# Tuning a nanobody against ribosomal protein uL10

The starting design is a 116-residue nanobody that rests all three of its CDR loops on a mostly helical patch of the large ribosomal subunit protein uL10 from Bacteroidota. Every structure here is computed, and every change in binding reflects how a prediction model rates that variant's interface, with nothing measured in a lab.

The target, which may be one domain of the full protein: MRKEDKGNIIAQLGEVLNEYAHFYLVDVTGLNAATTSAMRRKCFQSEIKMVVVKNTLLHKALEAAETDYTPLYDCLKGTTAVLFANTANAPAKLLKDFTKDGMPALKAAYAEEGFYVGADQLEALTAIKSKDEVIAEIVALLQSPAKNVLSALQSGGNTIHGVLKTLGERPE

The starting nanobody: QLQLVESGGGLVQAGGSMRLSCAASGTIIYYFMGWHRQAPGKQRELVAKIFDKITRYDDSVKGRFTISRDNTKNTVYLQMNSLKVEDTAVYYCAAEDIDDDSGWYWGQGTQVTVSS

Structure prediction before any mutation:
């Protein structure tokens, strides 16, 4: 690989690291061309950018980045694919559905400004909620009729005995 | 092989601004270019570095310092604003080849002194 090509790859990785909020490091060692192509298609369908890159070039790009990615450096072994996404759990869900016989395997992820190291973190990554989802849950809890049912749900088709418990002050 | 010469250091009052320059003896497009500093009695520390559009800053200078480069002049700049006494150090230009792990090239340094 020529020095110009290496420089272009590092620059491209730097741009993509800034474009996407989350990324996953995935072991793709030994995957054949057909499986790799299938993985790329699923990534494209899920708005995930898949990049297969030499670990030394990826390391250079991560070292230059504003965020301290030091927890990821020990994972830069074997054949690495990087899955970039703006939905934090999308690559985890893809991997959970796609992996057969232990490959491709999660190495690590940077998601929601946190580091997840090791293949055993996959389930935790599938459960990550976005800030929008967390805000929606907080709003739902504040508006929750945990003791009460919202009267607005009545116009939405709820039954009488399940619908009208606002602040515990309505009968039923 | 790549030689680096810093300029622009000197004495400045706190709150002031200063611009450092680093002239390289050859093309810089395939190097991570950077500025490090060493205060008296301290270890040399990264201040800022740049490759293409990728920049990284030490937290202590973020928002106050800006690194930039001019590939046609093979020159790297460090614009230092809102200077503090704590910024007093010898500032070194550094280059790291994207292809070669064996060598960082260092300039001889330029003194920056910030007086209160």
């Amino acid at each position: 690989m020529r020095k110009e090509d290496k420089g272009n790859i590092i620059a491209q990785l730097g741009e993509v690291l800034n474009e996407y909020a989350h990324f996953y490091l995935v072991d793709v060692t030994g995957l054949n061309a057909a499986t790799t192509s299938a993985m790329r298609r699923k990534c494209f369908q899920s708005e995930i950018k898949m990049v297969v890159v030499k670990n030394t070039l990826l390391h250079k790009a991560l070292e230059a980045a504003e965020t301290d990615y030091t927890p990821l450096y020990d994972c830069l072994k074997g054949t690495t694919a990087v899955l970039f996404a703006n939905t934090a759990n999308a690559p985890a869900k893809l991997l959970k559905d796609f992996t057969k016989d232990g490959m491709p395997a999660l190495k690590a992820a940077y998601a929601e400004e946190g580091f997840y190291v090791g293949a055993d973190q996959l389930e935790a990554l599938t459960a990550i909620k976005s800030k929008d989802e967390v805000i929606a849950e907080i709003v739902a809890l504040l508006q929750s009729p945990a003791k009460n049912v919202l009267s607005a749900l009545q116009s939405g088709g709820n039954t009488i005995h399940g619908v009208l418990k606002t602040l515990g002050e309505r009968p039923e | 092989q790549l030689q680096l010469v810093e300029s622009g250091g000197g004495l400045v009052q706190a709150g002031g601004s200063m611009r450092l320059s680093c002239a390289a003896s050859g093309t810089i497009i395939y190097y991570f270019m950077g500025w490090h500093r060493q205060a008296p009695g301290k270890q040399r520390e990264l201040v800022a570095k740049i490759f293409d559009k990728i920049t990284r800053y030490d937290d202590s200078v973020k928002g106050r310092f800006t690194i930039s480069r001019d590939n046609t002049k093979n020159t790297v700049y460090l614009q230092m604003n809102s200077l503090k006494v704590e910024d007093t150090a010898v500032y070194y230009c550094a280059a790291e080849d994207i292809d070669d792990d064996s060598g960082w090239y260092w300039g001889q340094g330029t003194q920056v002194t910030v007086s209160s």

Residues are numbered sequentially along each chain, without an antibody numbering scheme. In the starting pose, the nanobody's Phe32, Phe51, Ile54 and Ile98 cover a surface built around the target's Gly7, Ile10, Gly14 and Ala64. The acidic CDR3 meets three target lysines, pairing Asp97 with Lys3, Asp99 with Lys6, and both Glu96 and Asp101 with Lys60. From CDR2, Lys49 and Arg56 hydrogen bond to the backbone of target Glu63. Each step mutates the running best, which begins as this design.

1. D101I+S102D changes two neighbors in CDR3. Asp101 forms a salt bridge with target Lys60, while Ser102 has no lasting contact. Predicted binding is weaker, and the variant cannot be placed on the target with confidence. One reading is that an acid one position along cannot replace the lost bridge, though either mutation could be responsible.

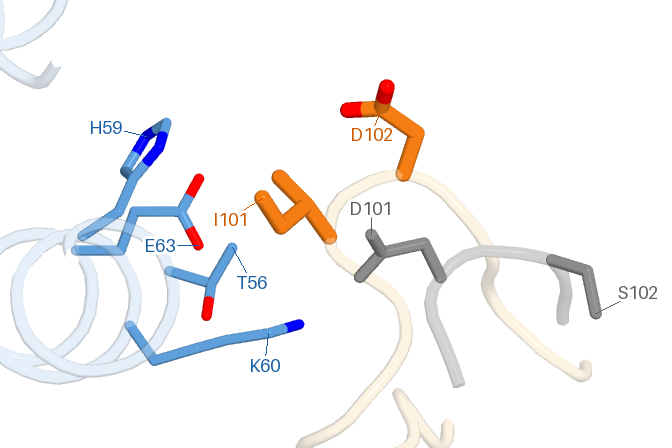
D101I+S102D near target Lys60 and Glu63, with old side chains in gray, new ones in orange and target residues in blue. In every panel, a dashed line is a polar contact in that particular model; the text goes by what most predictions agree on, which may be fewer bonds.

2. F32L+F51R replaces two aromatic rings: Phe32 lies against target Ile10, Lys60 and Ala64, and Phe51 against Gly7 and Ile10. Predicted affinity falls sharply, and no reliable pose emerges. Burying a charged arginine on such a nonpolar surface is plausibly costly, but its effect cannot be separated from the leucine's.

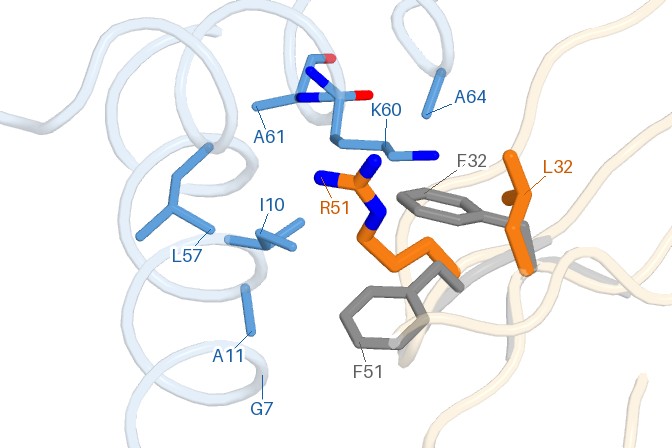
F32L+F51R overlaid on the earlier design's pose, with target Gly7, Ile10, Lys60 and Ala64.

3. F51Y+R56Y puts two tyrosines into CDR2. Phe51 covers target Gly7 and Ile10, and Arg56 bonds to the Glu63 backbone while touching Ala64 and Ala65. The variant is expected to be a weaker binder, and its placement is uncertain. Position 51 gains only a hydroxyl, whereas position 56 loses a charge and several hydrogen bond donors, making it the likelier cause.

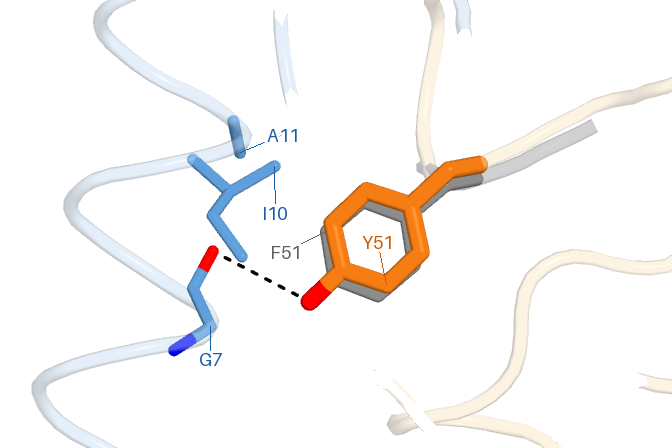
F51Y beside target Gly7, Ile10 and Ala11.

4. I54L+G103L+W104V alters Ile54, which touches target Gly14 and Ala64, and two CDR3 residues with no consistent contact. This variant is predicted to bind more tightly and becomes the running best. Leu54 keeps both partners and adds target Ala61 and Ala65, although the nanobody's Glu96 loses its bridge to Lys60. Leucine branches farther from the backbone than isoleucine, which may help it reach across these small alanines. Leu103 and Val104 still make no regular contact, but could contribute through the shape of the loop.

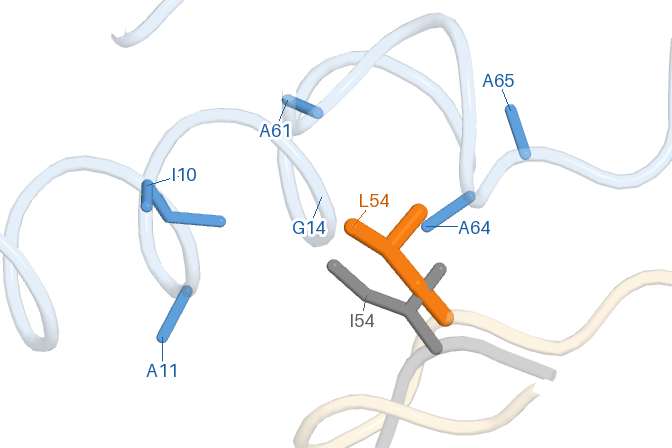
I54L among target Gly14, Ala61, Ala64 and Ala65.

5. F32I+T55I introduces two isoleucines. Phe32 rests on target Ile10, Lys60 and Ala64, and Thr55 shares a backbone-to-backbone hydrogen bond with target Glu66. The pair is expected to hurt badly, leaving no dependable pose. Isoleucine could in principle make the same backbone bond, so the contacts do not reveal whether the cost comes from the lost ring, a disturbed CDR2 or both.

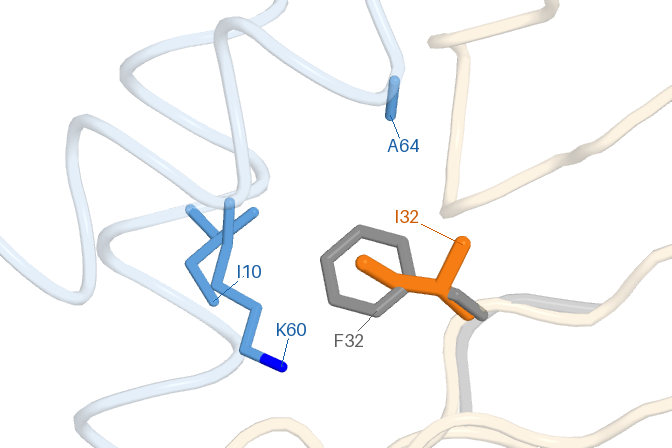
F32I facing target Ile10, Lys60 and Ala64.

6. F32N+R56N puts asparagine in place of both the ring over target Ile10, Lys60 and Ala64 and the arginine in CDR2. In the running best, Arg56 bonds to the target's Glu63 backbone, touches Ala65 and forms a salt bridge with Asp68. Predicted binding is much weaker, with no trustworthy placement. Asparagine is probably too polar for the first site and too short for the second.

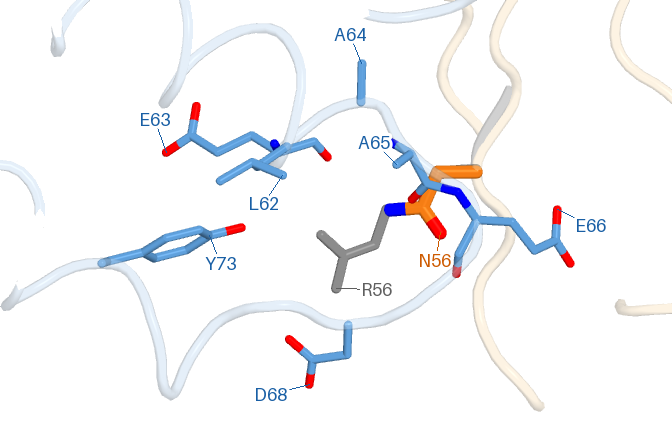
R56N superimposed on the earlier design's pose, near target Glu63, Ala65 and Asp68.

7. D101I, by itself, removes the running best's only salt bridge to target Lys60. Predicted affinity falls steeply, and the complex can no longer be modelled with confidence. This time the loss belongs to one mutation. A likely reason is that, with the nanobody's Glu96 disengaged, nothing is left to pair with the lysine's charge.

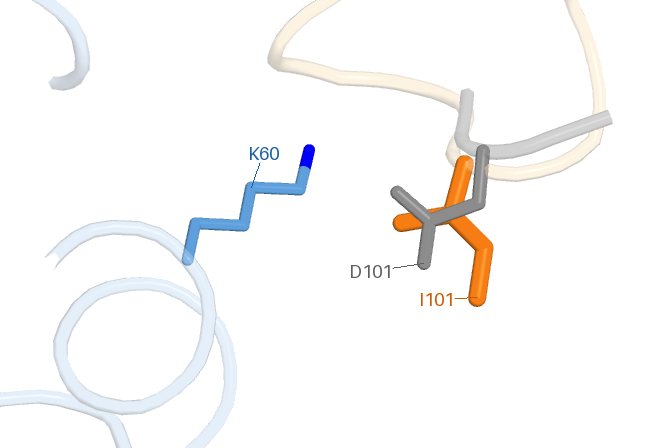
D101I next to target Lys60.

8. L54V+R56N+D99L reaches across the interface. Leu54 covers target Gly14, Ala61, Ala64 and Ala65; Arg56 engages Glu63, Ala65 and Asp68; and Asp99 now bridges both Lys3 and Lys6. The result is expected to be a far weaker binder, and its pose is unresolved. Shorter reach in CDR2 and lost charge pairs could all contribute.

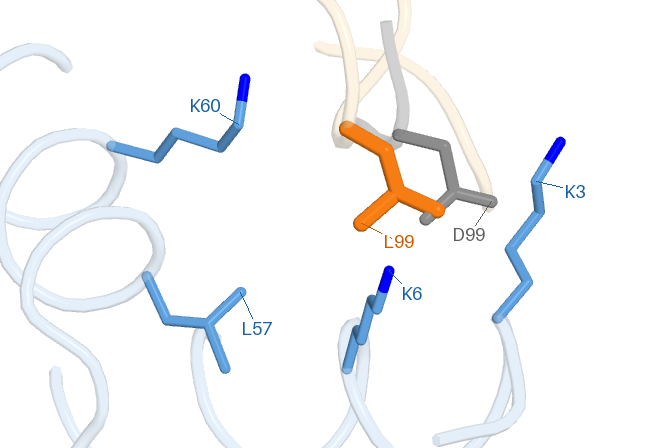
D99L laid over the earlier design's pose, with target Lys3 and Lys6.

9. L54N+D99E makes the residue over target Gly14 and the three alanines polar, and lengthens the acid that pairs with target Lys3 and Lys6. The nanobody is predicted to bind much more weakly and finds no convincing position. Because glutamate preserves the charge, suspicion falls first on Asn54, whose amide would find few partners among methyl groups. The longer acid may also fit poorly.

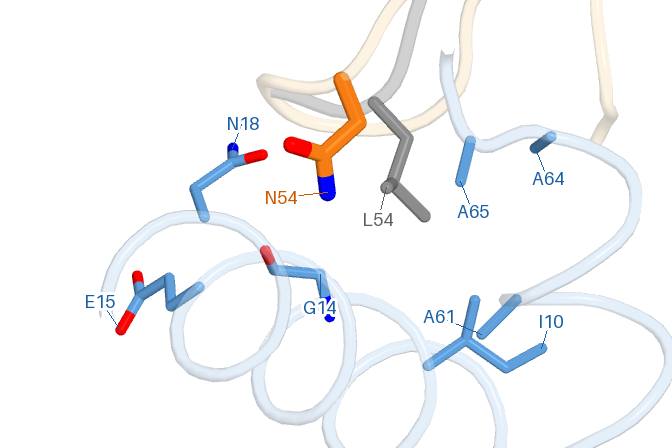
L54N overlaid on the earlier design's pose, among target Gly14, Ala61, Ala64 and Ala65.

10. F51Y adds a hydroxyl to the ring lying on target Gly7 and Ile10. Predicted affinity rises, and the mutation is carried forward. Tyr51 retains both contacts, gains target Ala11 and hydrogen bonds to the backbone of Gly7. Glycine leaves its backbone accessible, so tyrosine can apparently add a polar anchor without giving up any packing. This also points toward R56Y as the problem in step 3, although the background differs.

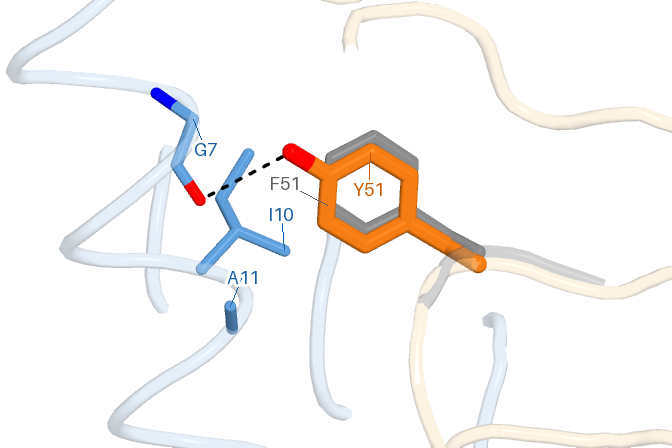
F51Y against target Gly7, Ile10 and Ala11.

11. D101I is now applied to the design carrying Tyr51, where Asp101 still bridges target Lys60. The mutation is expected to hurt. A pose survives, with Ile101 only grazing the lysine, which supports the idea that a hydrocarbon cannot stand in for this charge pair. The penalty is smaller than in step 7, perhaps because Tyr51 helps hold the complex together.

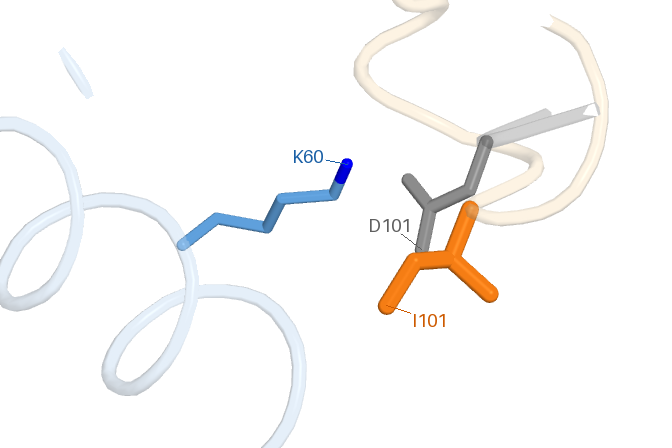
D101I alongside target Lys60.

12. Y51F+D52K+D101I removes the hydroxyl bonded to target Gly7 and the acid paired with Lys60. It also reverses the charge of Asp52, which touches target Ala11 near the similarly charged Glu15. Predicted binding is weaker. Lys52 contacts target Gly7 and Ala11 and bonds to Asn8, but forms no bridge with Glu15, and Ile101 merely brushes Lys60 and Glu63. The nanobody's Leu54 leaves Ala61 and Ala65, and its Thr55 loses the bond to Glu66. Whatever the lysine offers seems too little to offset these losses.

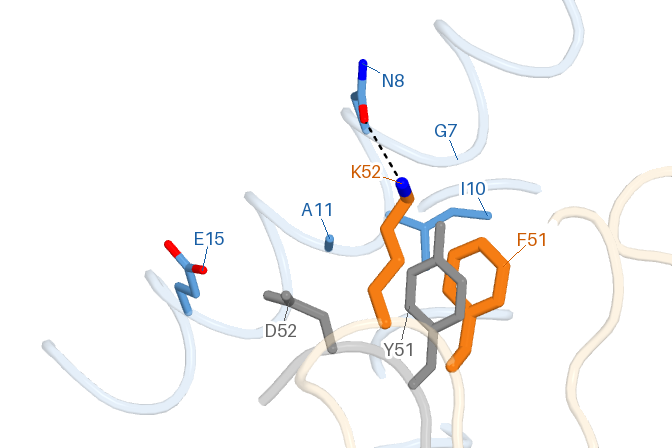
Y51F and D52K near target Gly7, Asn8, Ala11 and Glu15.

13. Y51F+E96D+D101I makes the same two changes at the contacts with target Gly7 and Lys60, and shortens Glu96, which currently has no stable partner. Predicted affinity falls a long way. Asp96 picks up target Lys60 but sits near the negative Glu63, and Asp99 gains a bridge to target Lys3. Meanwhile Ile101 is out of contact, Phe51 cannot bond to Gly7, and Leu54 and Thr55 lose the same contacts as in step 12. The new bridges apparently do not compensate, though the contacts hardly explain why this loss is the larger one.

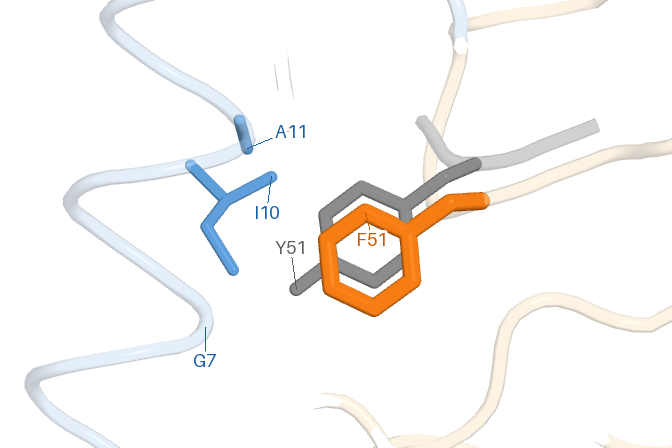
Y51F beside target Gly7, Ile10 and Ala11.

14. F32I+E96D trims the side chain lying on target Ile10, Lys60 and Ala64, and shortens the unengaged Glu96. The variant is expected to be a stronger binder and takes over as the running best. Ile32 touches only target Ala64, while Asp96 bridges Lys60 despite the nearby Glu63. CDR2 adjusts too: Lys49 bonds to the target's Glu63 backbone, Tyr51 trades packing on Gly7 for Ala64, and Leu54 trades Ala61 and Ala65 for Glu15. Both mutations appeared earlier in losing combinations, so context matters. Possibly the smaller residue at 32 gives the lysine room to settle against Asp96, but neither mutation can claim the gain alone.

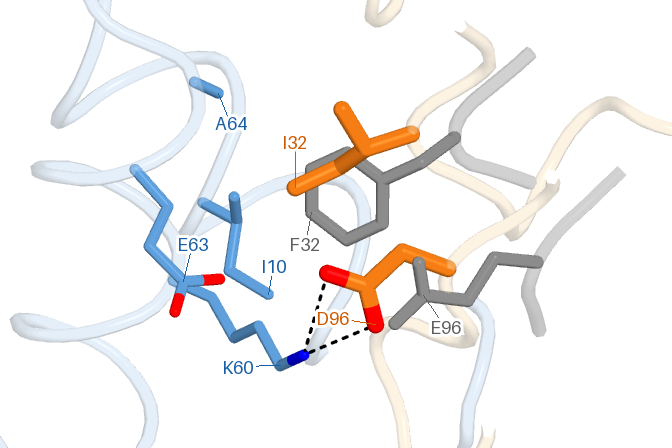
F32I+E96D with target Ile10, Lys60, Glu63 and Ala64.

15. I29D+D101P changes Ile29 in CDR1, which has no persistent contact, and Asp101, which now only skims target Lys60. Predicted binding is far weaker, and no clear pose remains. Lost contacts explain little here. Proline restricts the backbone and could distort CDR3, while a charge at position 29 could unsettle the fold of CDR1.

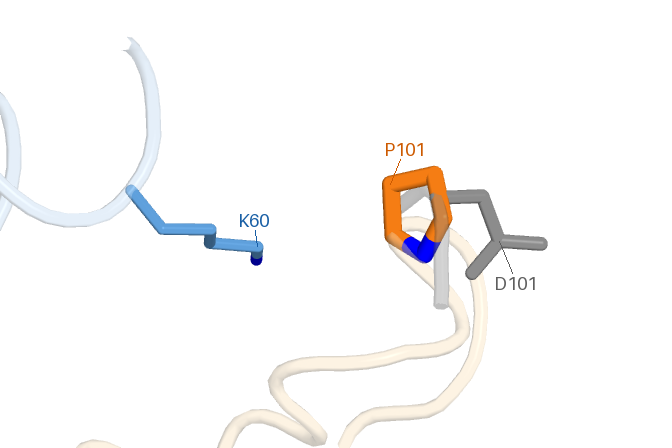
D101P near target Lys60.

16. I32V+I98E shrinks the residue touching target Ala64 and puts an acid in place of Ile98, which lies against target Ile10. This combination is expected to hurt greatly, and it yields no credible complex. Pressing a carboxylate onto a hydrophobic side chain is the more obvious liability, although valine may also be too short to reach the alanine.

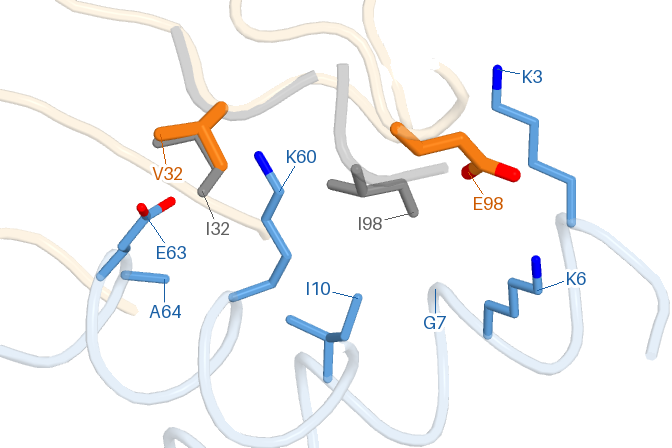
I32V+I98E superimposed on the earlier design's pose, with target Lys6, Ile10, Lys60 and Ala64.

17. D52K reverses the charge of the residue touching target Ala11, close to the acidic Glu15. The variant is predicted to bind far more weakly and cannot be positioned reliably. Simple electrostatics would suggest the opposite, and the contacts do not explain the result. Aspartate may support the CDR2 turn that presents Tyr51 and Leu54, though the pose retained with Lys52 in step 12 suggests that any such role depends on context.

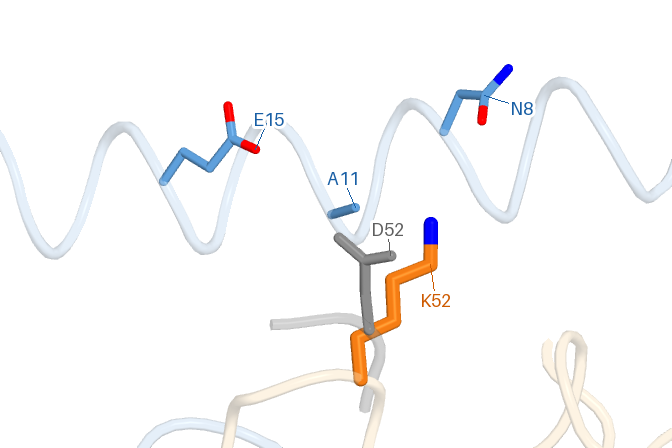
D52K beside target Asn8, Ala11 and Glu15.

18. I32F+D96G restores the ring where Ile32 touches target Ala64, and removes the side chain that bridges Lys60. Predicted affinity falls. Phe32 again covers target Ile10, Lys60 and Ala64, and Leu54 returns from Glu15 to Ala61 and Ala65. However, Gly96 holds no contact, Tyr51 leaves target Ala64, and Arg56 loses a bond to the backbone of Thr67. The recovered packing seems not to replace the salt bridge, and glycine may also loosen CDR3.

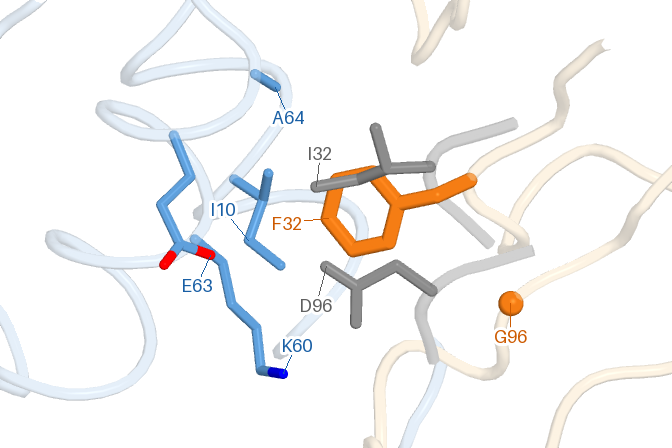
I32F+D96G with target Ile10, Lys60, Glu63 and Ala64.

The best design overall comes from step 14. It carries F32I+F51Y+I54L+E96D+G103L+W104V, has a confidently modelled interface, and is predicted to bind far more tightly than the start.

Its sequence: QLQLVESGGGLVQAGGSMRLSCAASGTIIYYIMGWHRQAPGKQRELVAKIYDKLTRYDDSVKGRFTISRDNTKNTVYLQMNSLKVEDTAVYYCAADDIDDDSLVYWGQGTQVTVSS

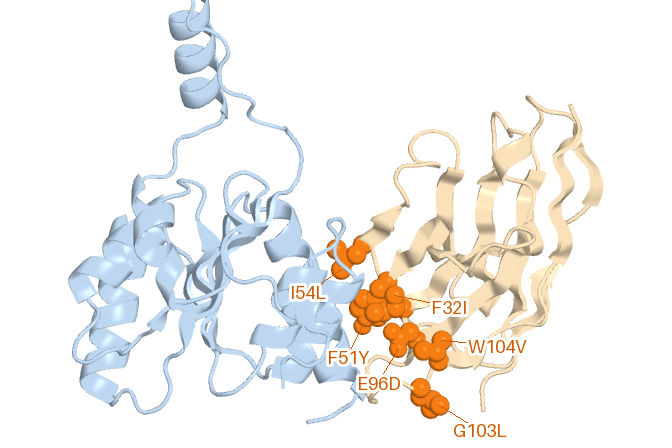
The whole final complex, with the target in pale blue, the nanobody in pale orange and the side chains that differ from the start as orange spheres.

On the target's nonpolar helical surface, the predictions favor closely fitting, largely hydrophobic side chains: the nanobody's Leu54 over Gly14 and Ala64, its Ile98 on Ile10, and its Ile32, in company with Asp96, on Ala64. Tyrosine at position 51 is the one gain traced to a single mutation, combining packing on target Ile10 and Ala11 with a bond to the Gly7 backbone.

Around that core, they favor CDR3 acids facing the target's lysines, with Asp96 at Lys60, Asp97 at Lys3 and Asp99 at Lys6. They also favor long hydrogen bond donors in CDR2, where Lys49 reaches the backbone of target Glu63, and Arg56 that of Leu62, Glu63, Ala65 and Thr67.

The clearest things to avoid are isoleucine at 101 and lysine at 52, each of which lowers predicted affinity on its own. With less certainty, since these changes come only in combinations, the predictions also disfavor replacing Arg56, putting proline at 101, or placing charged or small polar side chains at positions 32, 51, 54 and 98.